# Substitutions in a nanobody designed against flagellar protein FliS

Target, flagellar protein FliS from Sphingorhabdus: MLNPNYSRASAHYRTLALSSQIESADPHHLVALLYDELLLCINILTVQASKCDSLLLDPQAHRARSIIVALRAGLNFESGELAETLAGLYAALASELEDRLANPDPLRFAELRAGIESLAAAWKAIAER

Starting nanobody, numbered sequentially along the chain: QVQLVESGGGMVQPGGSLRLSCAASGFLLFFSRISWVRRAPGKGPEWVSTIFLIPGTTDYADSVKGRFTISRDNAKNTLYLQMNSLKPEDTALYYCAKAKPFTPGEYEYWGQGTQVTVSS

A model of the two together, with the target as the first chain:
């Protein structure tokens, strides 16, 4: 069930430089685009993890955080077990991202990436119904 | 509030069958990695089986392969463990457990467990 307040989330998504795709997407498609953008951030951070003792201030870290904020904002007007499930997943995602940014390790980023890929695939499976 | 409630345990003779259920609330099984874990008398926890998010990829401990089948019913938000050809060594308290997302090998919520007793 899509939240009618995705138009507010659309403005936030544009600050994440997604504007050309947002113009043509329904709210379910917007979430899928956010997962794709998050995965791009994680891929870059994974490469940098072997080179840096901390990624807390990395521009891709700031972008990843903003994407998670946008995902969580989309849930403000949802209820039921889907909203509760996603709220828990996004909270865990935020926490696990911060841990890996503070203690970078390519293997730990790869684990995080795999979890995000599974979430994105599950979300896409719902969209095709 | 996340809750996991197991049922379907009982006493059964060797070679018999049982089907365990785990009713989940407060979250959707579809978005979760869920396992059955058992604890035999005097022993620590032993992983039994896991079902993954999509499309129901499953994995089993060697000791139960070919005898046990994990499945889920997304409409009922319920996980199952079909146990066939039961042996005395399968006697244990069986739990369903919800894995932490993004953290392999860690579980964040557990049910109360359901007792399975296999004896002649």
């Amino acid at each position: 069930m899509l939240n009618p307040n995705y138009s507010r989330a659309s403005a936030h998504y544009r600050t994440l430089a997604l504007s050309s795709q947002i113009e043509s997407a329904d709210p379910h498609h917007l979430v899928a685009l956010l997962y794709d953008e998050l995965l791009l951030c994680i891929n870059i951070l994974t490469v940098q993890a072997s080179k840096c003792d901390s990624l807390l201030l990395d521009p891709q870290a700031h972008r990843a955080r903003s994407i998670i904020v946008a995902l969580r904002a989309g849930l403000n007007f949802e209820s039921g077990e889907l909203a509760e499930t996603l709220a828990g997943l996004y909270a865990a995602l935020a926490s696990e991202l911060e841990d890996r940014l503070a203690n970078p390790d390519p293997l730990r980023f790869a684990e995080l990436r795999a979890g995000i890929e599974s979430l994105a695939a599950a979300w896409k499976a719902i969209a095709e119904r | 509030q996340v809750q996991l409630v197991e049922s379907g345990g009982g006493m059964v003779q060797p070679g018999g069958s049982l089907r365990l259920s785990c009713a989940a609330s407060g979250f959707l099984l579809f978005f979760s990695r869920i396992s059955w874990v058992r604890r035999a008398p005097g022993k620590g926890p032993e992983w039994v089986s896991t079902i993954f998010l999509i499309p129901g990829t499953t994995d089993y401990a060697d000791s139960v392969k070919g005898r046990f089948t994990i499945s889920r019913d997304n409409a009922k938000n319920t996980l199952y463990l079909q146990m066939n050809s039961l042996k005395p060594e399968d006697t244990a308290l069986y739990y369903c457990a919800k894995a932490k997302p993004f953290t392999p090998g860690e579980y964040e919520y557990w049910g109360q467990g359901t007792q399975v007793t296999v004896s002649s």

All structures and binding outcomes described here were predicted computationally, and none was measured.

(1) Owing to P101L, the predicted complex strengthened. The starting binder, with proline at this CDR3 position, could not be placed reliably on the target, whereas the new leucine rested against target L89 and G115. Glycine leaves room on a helix surface, and leucine plausibly filled it while reaching the hydrophobic L89. The substitution was carried forward.

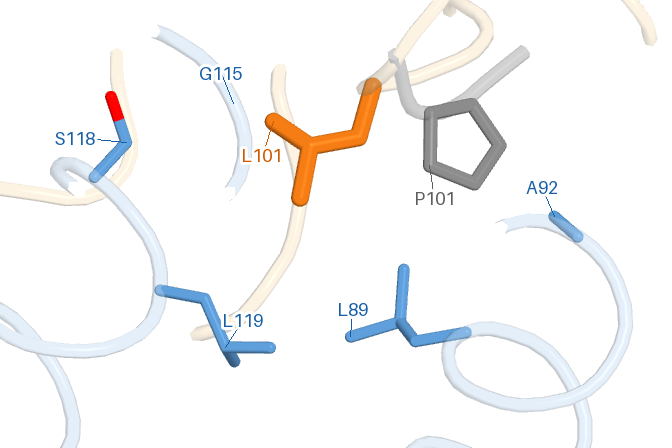
P101L near target L89, A92, G115, S118 and L119, with the old side chain in gray, the new one in orange and target residues in blue. Here and below, any dashes link polar atoms that lie close in one sampled model; the discussion ignores those that don't recur across predictions.

(2) For predicted binding to the target, L101Y was harmful. Leucine had contacted target L89 and G115, but with tyrosine the model found no dependable binding mode. A rigid ring ending in a hydroxyl may have suited this site less well than a compact aliphatic group. L101 was retained.

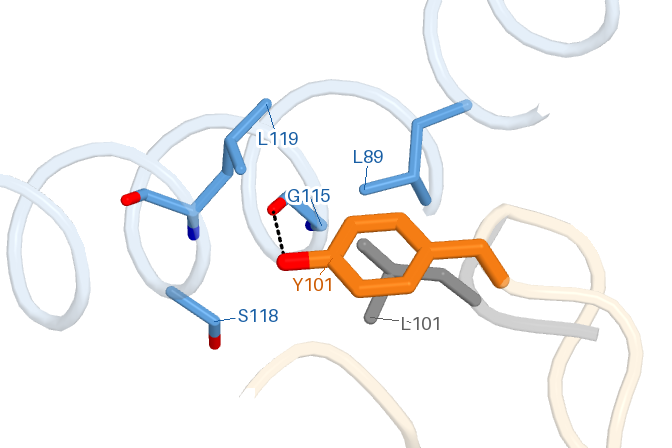
L101Y beside target L89, G115, S118 and L119.

(3) Variant F27Y+F102M had far lower predicted affinity than the best design so far. Binder F27, in CDR1, had only grazed target E81 and T85. F102, in CDR3, had nestled among target A92, L93, E96, L112, G115 and I116, with a backbone hydrogen bond to target R100. The variant's placement was uncertain, and it was discarded. Loss of the well-enclosed ring was the likelier cause, although the two substitutions were not separated.

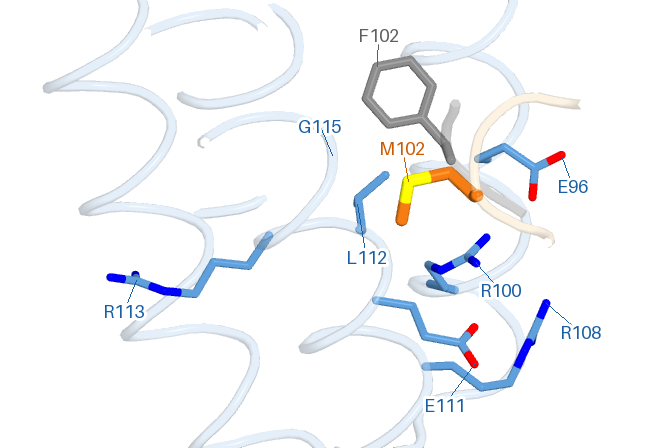
F102M overlaid on the earlier design's pose, near target E96, R100, L112 and G115.

(4) When the binder took on F31L, its modelled engagement with the target was enhanced. This CDR1 phenylalanine had touched target L82, T85, L86, L119, A122, W123 and I126. Leucine kept only T85, and binder F30 also lost its contact with target A122, so the contacts did not explain the gain. P101L+F31L became the best design so far.

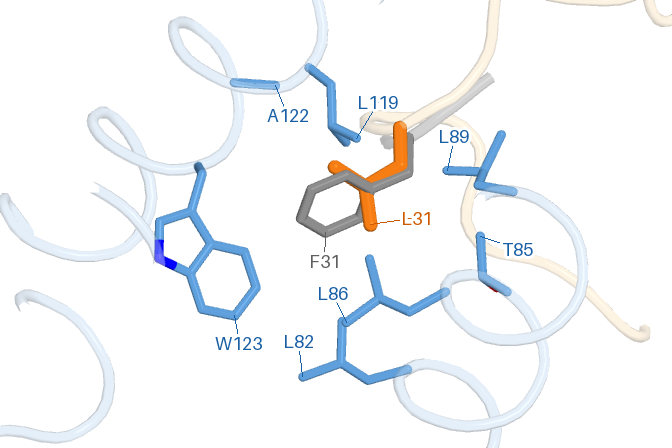
F31L among target L82, T85, L86, L89, L119, A122 and W123.

(5) Per the model, L31V+I54V probably impaired recognition of the target severely. Binder L31 had lain against target T85, and I54, in CDR2, had brushed target S118 and A121. With both shortened to valine, no reliable complex emerged. Reduced reach at either site could have been responsible, and neither substitution was kept.

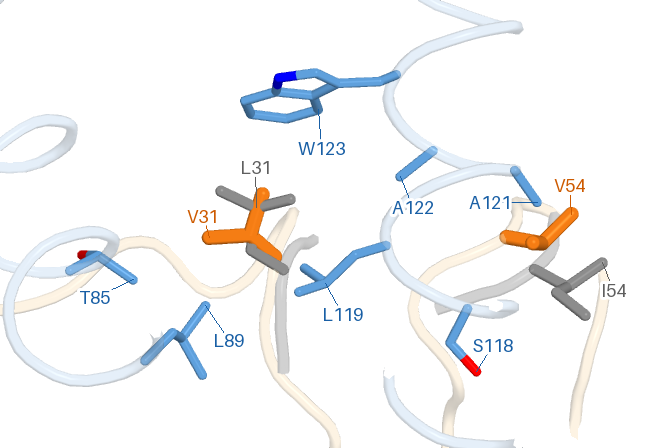
L31V+I54V with target T85, S118, A121 and nearby residues.

(6) With F30K+F102Y, the computed complex weakened greatly. Binder F30, in CDR1, had made a hydrophobic contact with target I126, while F102 had occupied the site bordered by target L93, L112 and I116. The variant had no well-defined placement and was dropped. Both substitutions brought polar groups to largely nonpolar surfaces, which may have been costly, but their separate effects were unknown.

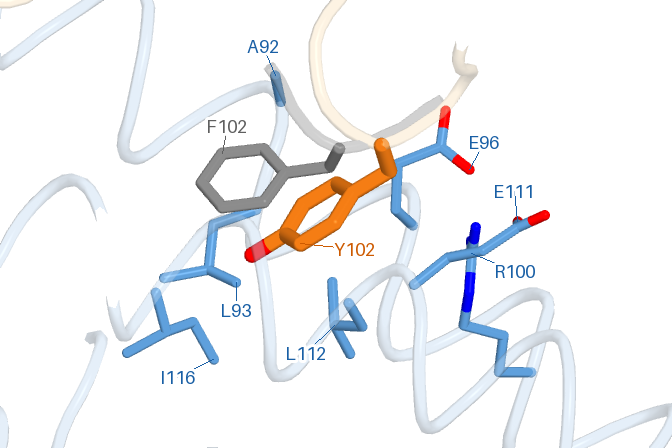
F102Y overlaid on the earlier design's pose, near target A92, L93, E96, L112 and I116.

(7) L101Q was predicted to be very harmful to binding. Leucine's contacts with target L89 and G115 gave way to an uncertain arrangement of the two chains. Glutamine is close to leucine in size but ends in a polar amide, which suggested that the site needed hydrophobic character as well as volume. Leucine stayed.

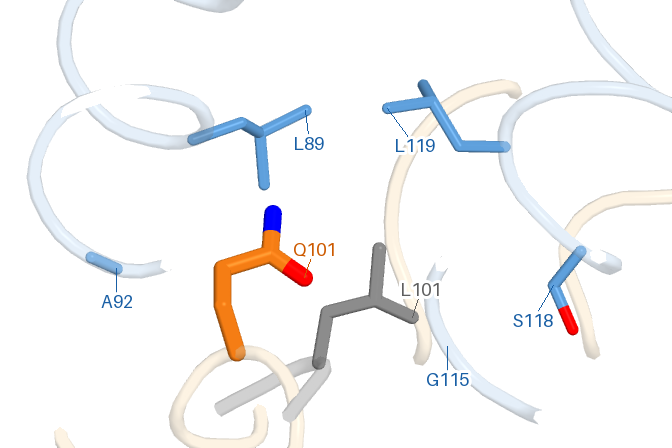
L101Q overlaid on the earlier design's pose, near target L89, A92, G115, S118 and L119.

(8) The computed affinity of variant L53Q was far lower than that of the best design so far. Binder L53, in CDR2, had covered target S118, L119 and A122, a mostly nonpolar patch on adjacent helical turns. The glutamine variant could not be positioned with confidence, possibly because its amide was costly to bury there, and it was set aside.

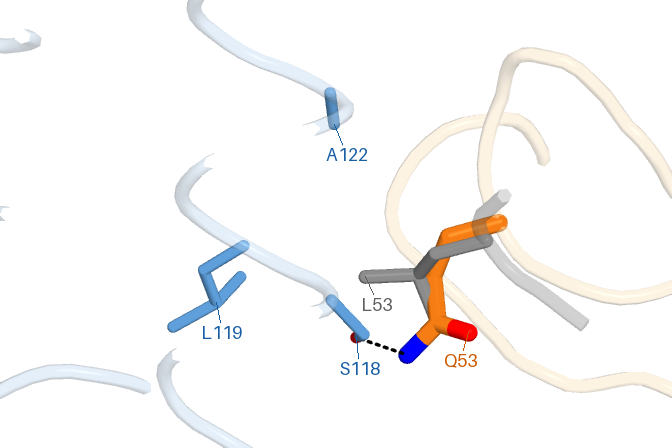
L53Q beside target S118, L119 and A122.

(9) When the binder took on L53T, its expected engagement with the target was strongly impaired. Threonine formed a hydrogen bond to the backbone of target S118 but gave up leucine's packing against S118, L119 and A122. The polar bond apparently did not repay the lost hydrophobic coverage, and L53 was retained.

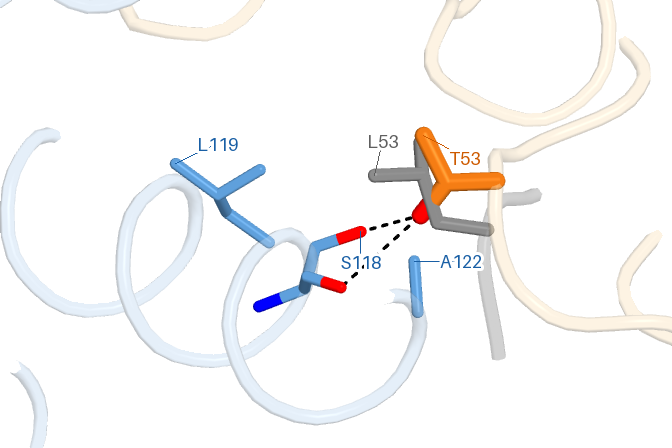
L53T beside target S118, L119 and A122.

(10) According to the model, G26L+L101G probably made recognition of the target much poorer. Binder G26, in CDR1, had formed a backbone hydrogen bond to target E81, and L101 had met target L89 and G115. The variant gave no trustworthy pose and was rejected. Leucine at position 26 may have restricted the loop backbone, while glycine at 101 removed a packing side chain, and this variant alone could not distinguish the two.

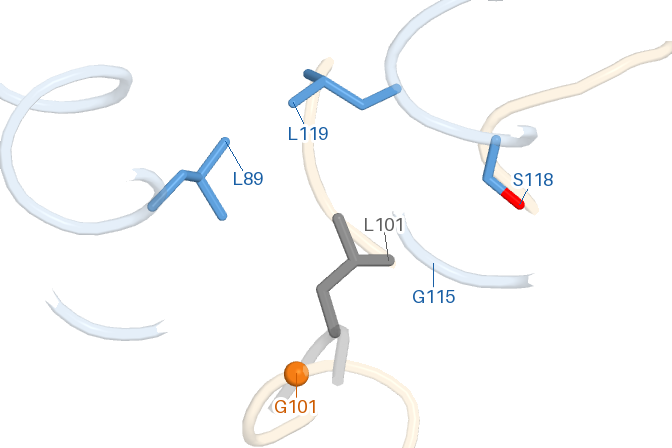
L101G from the paired variant, overlaid on the earlier design's pose near target L89, G115, S118 and L119.

(11) Owing to F27Y+L101F, the modelled complex weakened. Binder F27 had by now formed a backbone hydrogen bond to target E81, whereas Y27 leaned on target T85 and L89 instead. F101 kept the contacts with target L89 and G115 and added S118 and L119. However, binder L53 lost target A122, and binder F102 lost its hydrogen bond to target R100. The larger side chains may have gained contacts by displacing their neighbours, and the pair was not adopted.

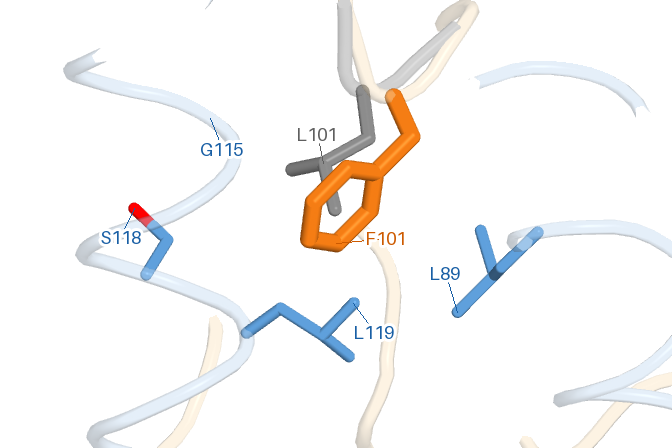
L101F beside target L89, G115, S118 and L119.

(12) For modelled binding, L53V was highly detrimental. Valine still touched target S118 but no longer reached L119 or A122 as leucine had. Hydrophobicity alone therefore seemed insufficient at this position, and the variant was dropped.

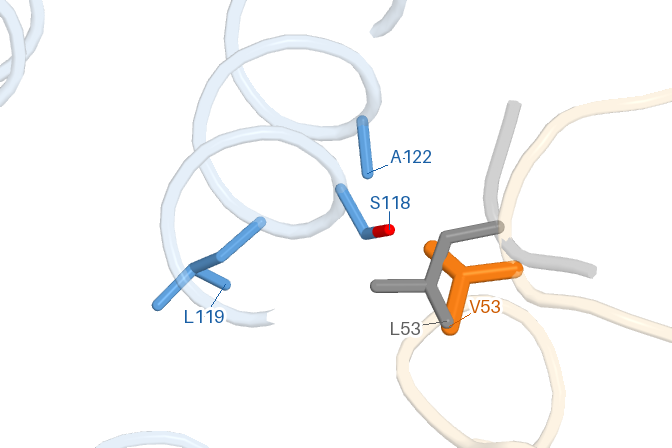
L53V beside target S118, L119 and A122.

(13) Variant L101G had much lower predicted affinity than the best design so far. Without the side chain that had spanned target L89 and G115, the binder had no reliable placement. This substitution was thus enough to produce a large loss like that of variant 10, although the effect of G26L remained unknown. L101 was kept.

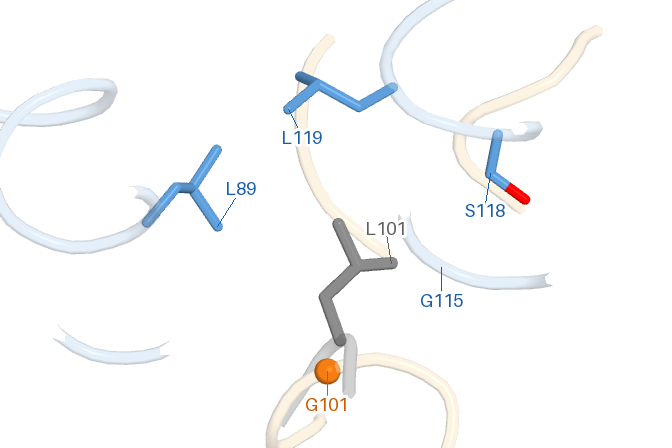
L101G alone, overlaid on the earlier design's pose near target L89, G115, S118 and L119.

(14) With L53I in the binder, predicted engagement was sharply impaired. Isoleucine, like valine, retained target S118 and lost L119 and A122, despite having the same volume as leucine. Shape was the likely difference, since isoleucine, valine and threonine all branch next to the backbone, whereas leucine branches one carbon farther out. Leucine again stayed.

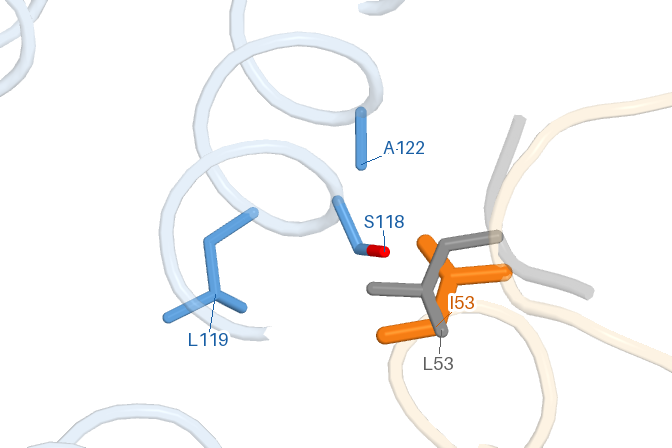
L53I beside target S118, L119 and A122.

(15) Per the model, P55L probably caused a large loss of target recognition. This CDR2 proline had made only marginal contact with target A125, yet the leucine variant could not be placed reliably. So small a contact did not account for the result, and proline may instead have held the loop bearing binder L53 and I54 in shape. P55 was retained.

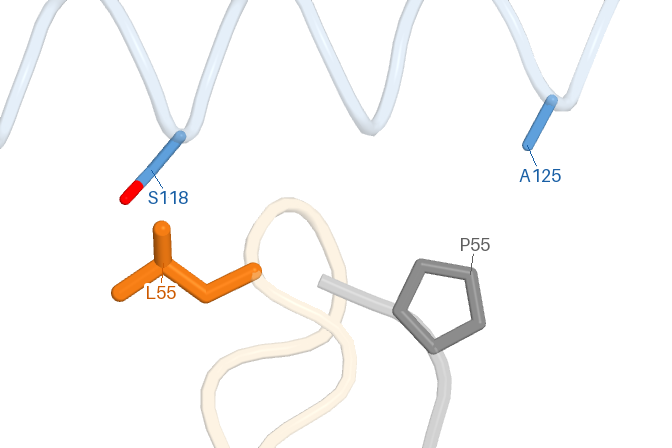
P55L overlaid on the earlier design's pose, near target S118 and A125.

(16) Owing to F52D+T103R, the predicted complex strengthened greatly. In CDR2, binder F52 had made no consistent target contact, and D52 lightly touched target S118. In CDR3, R103 preserved threonine's packing against target E96 and added salt bridges to target E96 and D99, although it lay near the like charges of target R100 and R108. Elsewhere, binder R33 gained a hydrogen bond to target S118, and binder I54 reached target I126. The salt bridges were a plausible source of the gain, but neither substitution was tested alone. Both were carried forward.

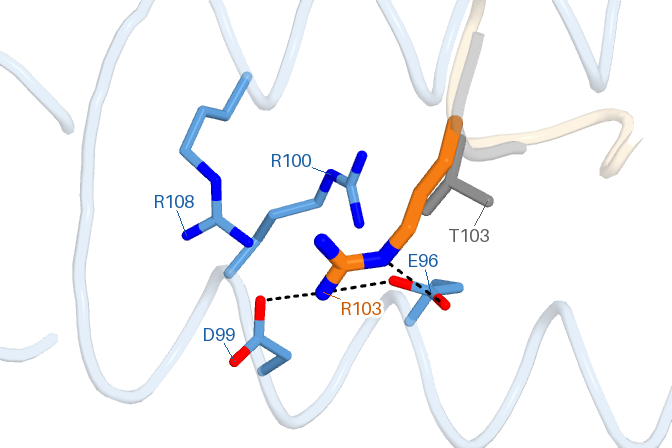
T103R among target E96, D99, R100 and R108.

(17) For computed binding to the target, R33L was very harmful. This CDR1 arginine had formed a hydrogen bond to target S118, whereas leucine made no persistent target contact. Binder P104 also lost its contact with target E111, which suggested that arginine helped to position CDR3 as well. R33 was retained.

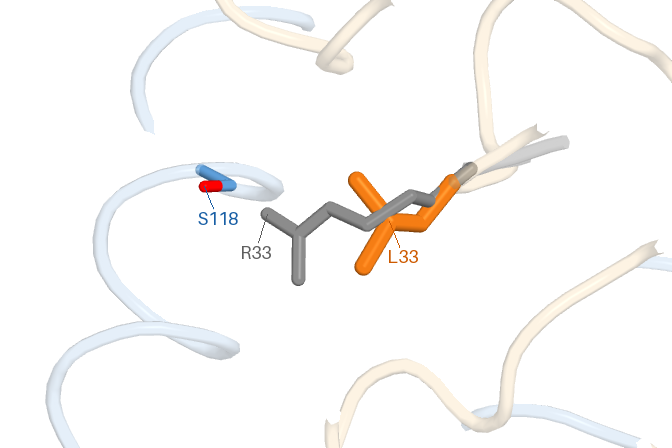
R33L beside target S118.

The best design overall was variant 16, which carried F31L+F52D+P101L+T103R. It was predicted to bind far better than the starting nanobody, and its interface was modelled with confidence.

Final sequence: QVQLVESGGGMVQPGGSLRLSCAASGFLLFLSRISWVRRAPGKGPEWVSTIDLIPGTTDYADSVKGRFTISRDNAKNTLYLQMNSLKPEDTALYYCAKAKLFRPGEYEYWGQGTQVTVSS

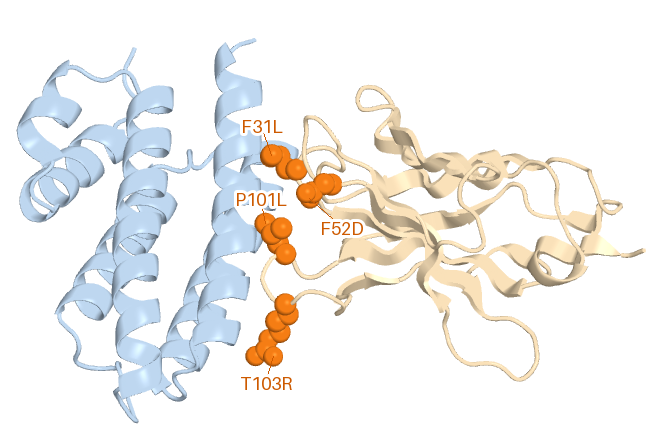
The whole final complex, with the target in pale blue, the binder in pale orange and the side chains that differ from the start as orange spheres.

Overall, the predictions favored a binder that covered the FliS helices with closely fitting hydrophobic side chains. Binder position 101 did best with leucine against target L89 and G115, and position 53 with leucine across target S118, L119 and A122. Phenylalanine at 102 filled the site around target L93, L112 and I116, although its replacements were tested only in pairs. Binder L28, F30, L31 and I54 extended the packing over target L82, T85, A122, A125 and I126.

The favored design supplemented this packing with polar contacts. Arginine at binder position 33 bonded to target S118, and arginine at 103, introduced together with aspartate at 52, paired with target E96 and D99. Binder G26, L28 and F102 made backbone hydrogen bonds to target E81, T85 and R100, respectively.

The predictions disfavored proline, glycine, glutamine or tyrosine at binder position 101, polar or beta-branched residues at 53, and leucine in place of R33 or P55. They also cautioned against adding bulk merely to touch more of the target, since leucine at position 31 outperformed a phenylalanine with much broader contacts.